The nucleotidyltransferase substrate binding protein of the bacterial HI0074 family poses a problem of mixed chemistry. Its largely helical binding site sets glutamates and arginines beside small hydrophobic patches, so a binder must cover nonpolar surface without stranding charged groups away from water or a partner. All effects on binding described here, like the structures themselves, come from computer prediction rather than experiment.

Target sequence: MTMNVSNQKLQDVWRECQRHVHHLRHALQSLEPELPLSGGRLAELDDEAVQDLDQFVLRFGKLQDAIGGRLLPAVLGYLQEPYEDRPMLDKLNRLEKLGYLPDVERWQELRAIRNRFAHDYPDDHEKNAALLNVAVESVTELVELLKRIEQKLDLPPLEEA

Starting minibinder, 72 residues: MLSAEEIKERAKKEIGLKTETEVEFFMQELDDFMKEDGDEPDPETGLVLEADVEFFIRVYARFYARFQAQFQ

The binder meets the target with its second and third helices. Each trial introduces one or more mutations into the template, the best design so far.

Trial 1 combines E36D in helix 2 with Q70I in helix 3 and is predicted to weaken binding greatly. In the template, binder E36 forms a salt bridge with target R111, while binder Q70 lies against target A130 and V134 and hydrogen bonds to N133 and E137. Aspartate has a shorter reach, and isoleucine has no polar tip. The variant cannot be placed reliably, and neither mutation can be singled out.

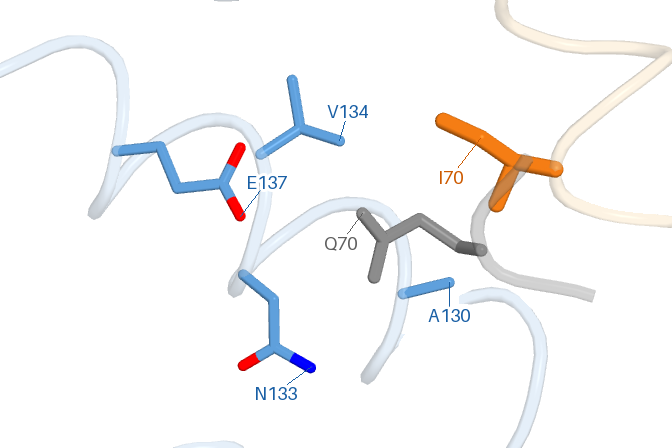
Q70I beside target A130, N133, V134 and E137, with the old side chain gray, the new one orange and target residues blue. In every panel, a dashed line is a polar contact in that particular model; some don't hold up in repeat predictions, and the text doesn't count them.

Trial 2 introduces F33E, F55N and Y60W, and the result is far inferior by the score. Binder F33 originally rests on target Q108, F55 covers target L89, E105 and Q108, and Y60 grazes target R116. No dependable complex emerges. Replacing both rings around Q108 with polar groups may remove important packing, though the bulkier tryptophan could also contribute.

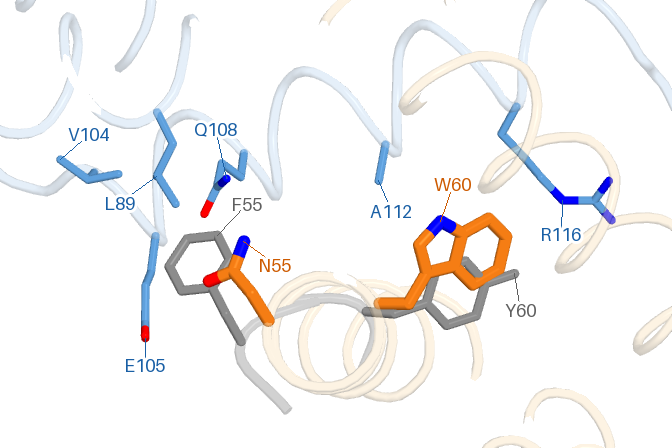
F55N and Y60W with target L89, E105, Q108 and R116.

In trial 3, D37K with F67N sharply weakens predicted binding. Binder D37 meets target M88, hydrogen bonds to Q108 and pairs its backbone with that of L89. Binder F67 sits among target Y121, K127, A130 and L131. A reversed charge and a lost ring thus disturb separate patches together, and the variant's position is too uncertain to show which matters more.

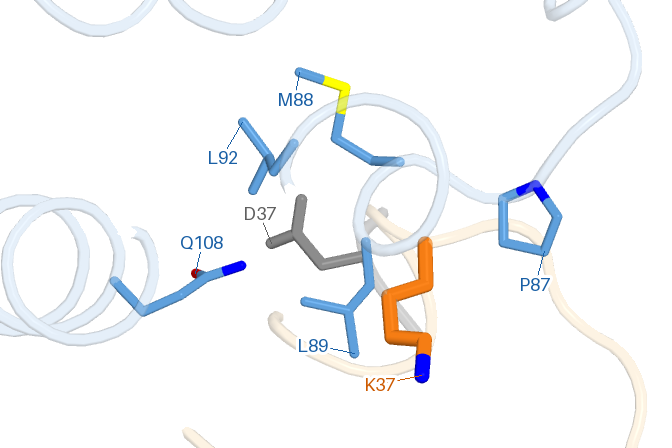
D37K overlaid on the template's pose, near target M88, L89 and Q108.

Trial 4 tests Q70F alone, which is inferior by the score. Phenylalanine could in principle cover target A130 and V134, but it cannot reproduce the glutamine's hydrogen bonds to N133 and E137. That loss may be costly in this template, although there is no trustworthy pose to confirm it.

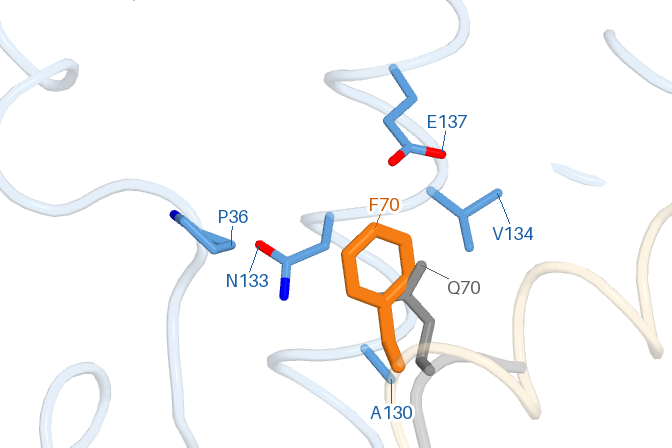
Q70F with target A130, N133, V134 and E137.

Trial 5 makes the single mutation D37N and is predicted to strengthen binding greatly. In place of the aspartate's contacts, the asparagine leans on target L89 and hydrogen bonds to its backbone. Along helix 2, binder Q28 and E36 gain hydrogen bonds to target R116 and N115 respectively, while binder E29 loses its salt bridge to R116. Since the two side chains are nearly the same size, the likely benefit is removing a charge that is expensive to shield from water beside a hydrophobic patch. D37N enters the template.

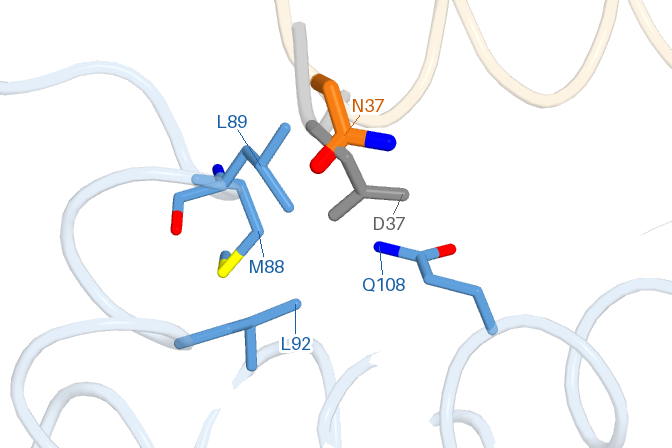
D37N with target M88, L89, L92 and Q108.

Trial 6 pairs R58N with R66Y in helix 3 and is far inferior by the score. The template's R58 and R66 form salt bridges with target E105 and E109 respectively. Neutral replacements plausibly spoil the match to this acidic stretch, but the variant has no reliable placement, and the two effects are not separated.

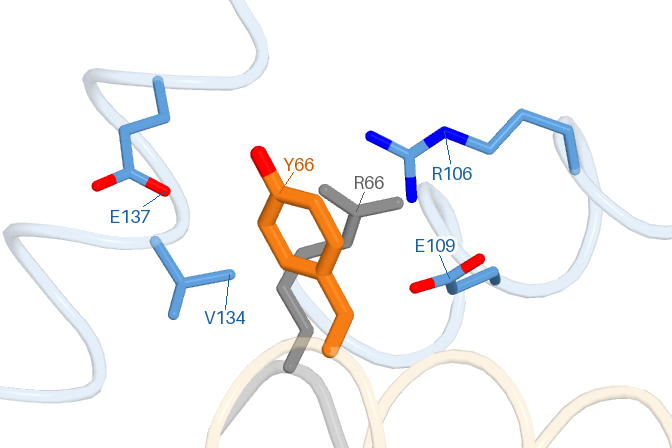
R66Y overlaid on the template's pose, near target R106, E109, V134 and E137.

Trial 7, F25E with D39L, brings a large gain in predicted binding. Binder E25 keeps the ring's contacts with target R116 and Y121 and adds a hydrogen bond to Y121. In the binder's loop, D39 has no steady partner, whereas L39 brushes target L89. Elsewhere, binder R66 gains a salt bridge to target E141, and N37 loses its bond to the L89 backbone. An acid near an arginine and one fewer acid near a leucine both make chemical sense, but the credit cannot be divided. Both mutations are carried forward.

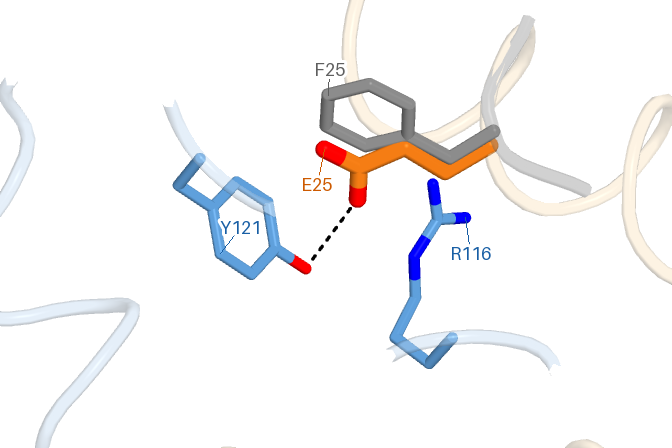
F25E with target R116 and Y121.

Trial 8 applies L39Y, R62K and F71Q, which together are predicted to weaken binding. Binder Y39 settles against target L89. K62 keeps the arginine's salt bridge to target E105 but loses the one to E109, along with a hydrogen bond to the E105 backbone. Q71 reaches only target A130, where F71 also covers E126 and K127. These helix 3 losses may outweigh the fuller loop contact.

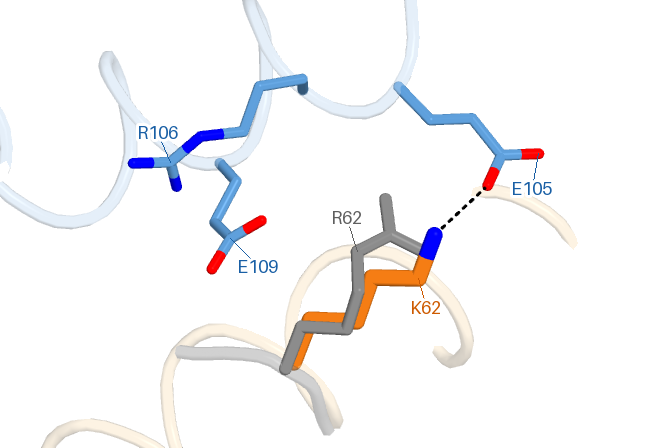
R62K with target E105, R106 and E109.

With E25V, F67I and Q70W, trial 9 is about level by the score. Binder V25 retains packing but loses the hydrogen bond to target Y121. I67 leaves target Y121 and K127 and picks up V134, while W70 trades hydrogen bonds for packing that extends to target P36. Binder E22 also gains a salt bridge to target K127. Gains and losses appear to cancel, so the Q70 hydrogen bonds are replaceable in some settings. The template stays.

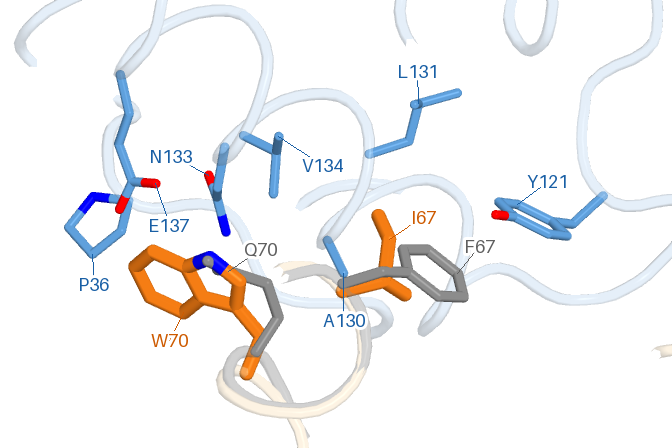
Q70W and F67I with target P36, Y121, A130, L131, N133, V134 and E137.

Trial 10, N37L, leaves predicted binding essentially unchanged and is not kept. Leucine gives up the hydrogen bond to target Q108 but nestles against M88, L89 and Q108, with a backbone bond to L89. That an amide and a hydrocarbon serve equally well supports the idea that position 37 benefits mainly from being uncharged.

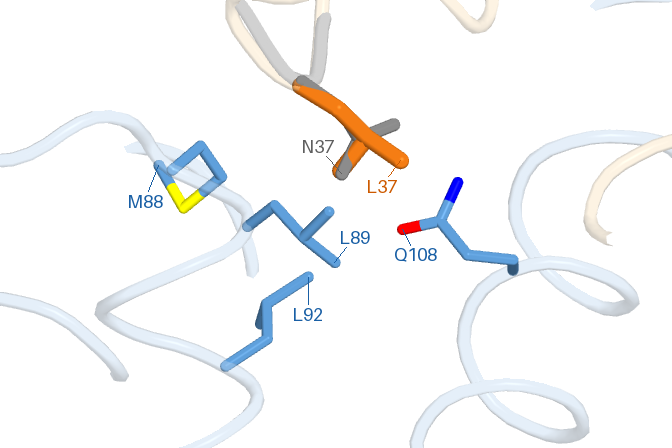
N37L with target M88, L89, L92 and Q108.

Trial 11 makes E29D, and the score hardly moves. Binder E29 lies along target A112, N115 and R116 and hydrogen bonds to the R116 backbone. The shorter aspartate instead makes just a salt bridge to R116. Either this compensates or the position contributes little. The template keeps E29.

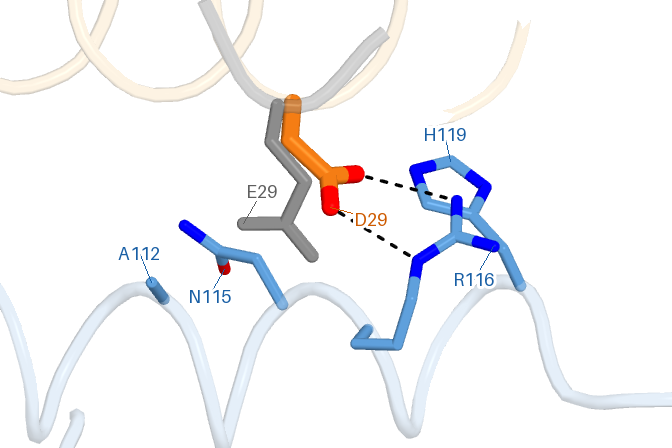
E29D with target A112, N115, R116 and H119.

Trial 12 combines E36D, F55Q and F71L and is superior by the score. Binder D36 preserves the salt bridge to target R111 and the hydrogen bond to N115. Q55 stays against target E105 and replaces the ring's packing on Q108 with a hydrogen bond, while L71 holds target K127 and A130 but lets go of E126. The new hydrogen bond is an attractive explanation, though it is not isolated. All three join the template, including E36D, so a mutation from the poor combination of trial 1 need not be harmful itself.

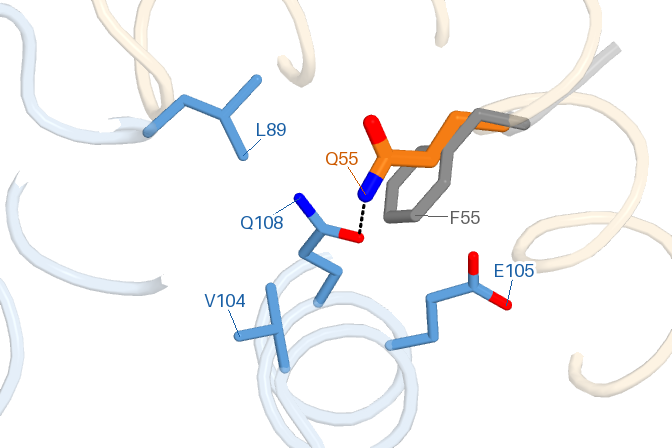
F55Q with target L89, V104, E105 and Q108.

In trial 13, Q28D neither strengthens nor weakens predicted binding appreciably. Binder Q28 hydrogen bonds to target R116 and rests on H119, whereas aspartate only skims H119. Those contacts seem to be worth little, or a negative charge near R116 may offset their loss. Q28 remains.

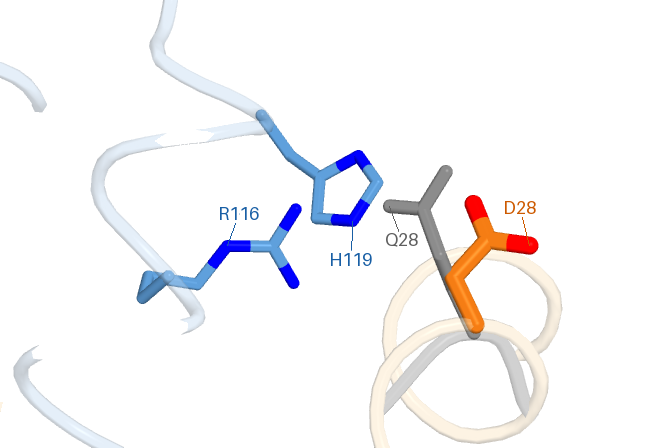
Q28D with target R116 and H119.

Trial 14 couples E29A with R62P and roughly ties with the template, which is retained. Binder A29 has no lasting target contact, in keeping with a minor role for that position. P62 still touches target E109 but loses the salt bridge. It also removes a positive charge near target R106, which may compensate. Proline usually strains a helix, and the contacts do not explain why it is tolerated here.

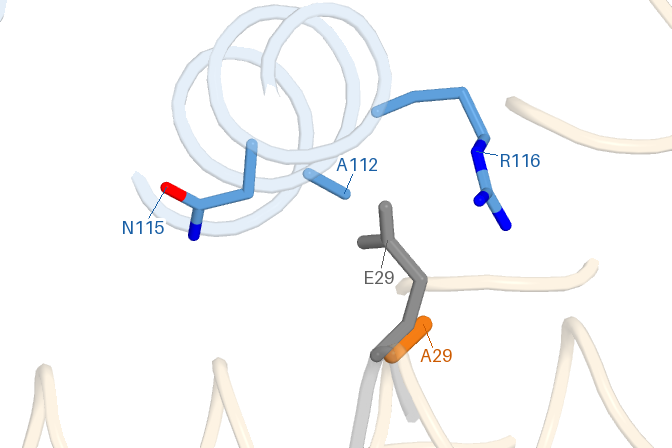
E29A with target A112, N115 and R116.

Trial 15 introduces V59Y, which is predicted to weaken binding severely. The binder's valine fits against target E105, Q108 and E109, while tyrosine contacts only Q108. One helical turn away, binder Q55 loses its hold on both E105 and Q108. The large ring probably cannot fit this close approach between helices and pushes its neighbors out of position.

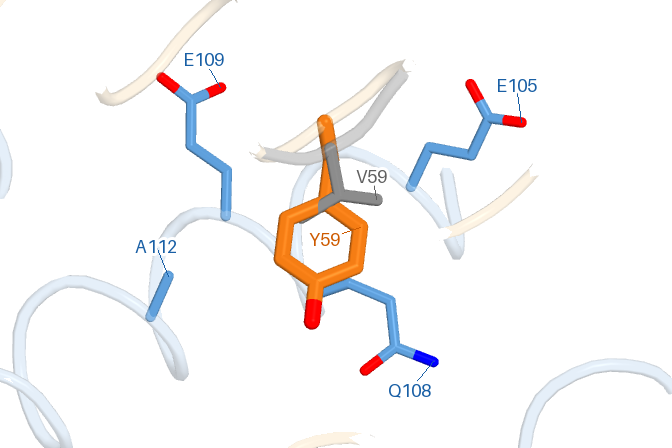
V59Y with target E105, Q108, E109 and A112.

Trial 16, R66A, is comparable by the score and is not adopted. Alanine keeps contact with target V134 and gives up salt bridges to E109 and E141, but it also ends the close approach to target R106. Repulsion and competition from water may leave those bridges with little net value. In hindsight, trial 6 more likely suffers from losing R58 or adding tyrosine than from losing the charge of R66 alone.

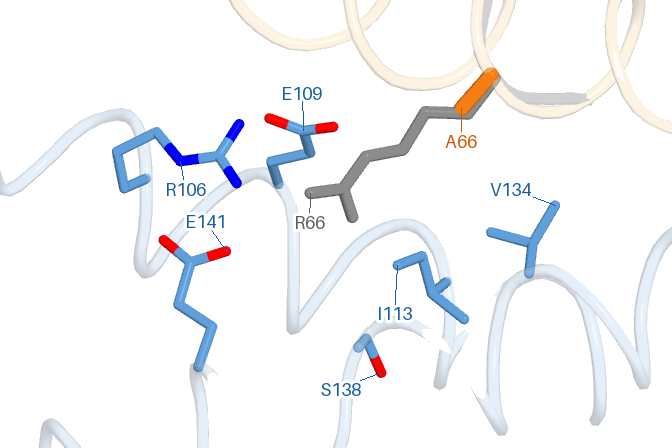
R66A with target R106, E109, V134 and E141.

Trial 17 makes F33V and is far inferior by the score. Binder F33 presses against target Q108, whereas valine only just reaches N115. Nearby, binder E29 loses its contacts with target N115 and R116. Because E29A is tolerated in trial 14, those losses are probably a symptom, with the missing ring altering how helix 2 sits on the target.

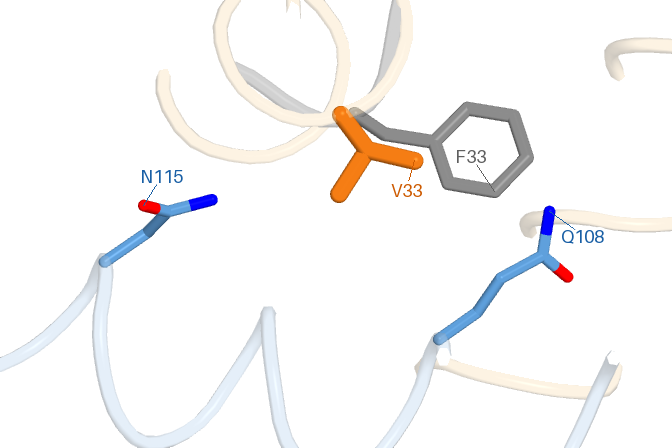
F33V with target Q108 and N115.

The best design overall is the template from trial 12. It carries F25E, E36D, D37N, D39L, F55Q and F71L and is predicted to bind far more strongly than the start.

Final sequence: MLSAEEIKERAKKEIGLKTETEVEEFMQELDDFMKDNGLEPDPETGLVLEADVEQFIRVYARFYARFQAQLQ

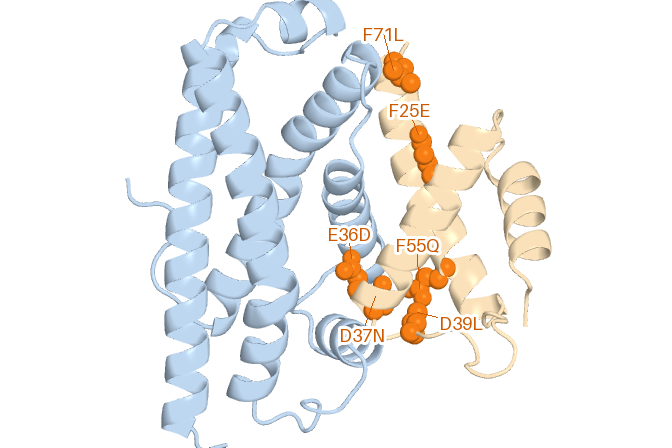
The final complex, with the target pale blue, the binder pale orange and side chains that differ from the start as orange spheres.

The predictions favor a binder that fits closely around target Q108 and the neighboring M88 and L89. Single mutations give the clearest guidance: a large ring at binder position 33, a compact side chain such as valine at 59, and an uncharged residue, asparagine or leucine, at 37.

Evidence from combined mutations is less certain. It supports binder glutamate at 25 beside target R116 and Y121, an acid at 36 facing R111, leucine at 39 near L89, glutamine at 55 bonding to Q108, and arginine at 58 facing E105. It also suggests keeping binder positions 67 and 71 hydrophobic over the patch around target A130. Binder positions 28, 29, 62 and 66 each accept a substantial change despite their polar contacts, while position 70 depends on context, with glutamine the safer choice.

The changes to avoid are shrinking 33, adding bulk at 59 and placing an acid at 37. On this charged surface, predicted binding appears to depend more on fit and on where charges sit than on accumulating salt bridges.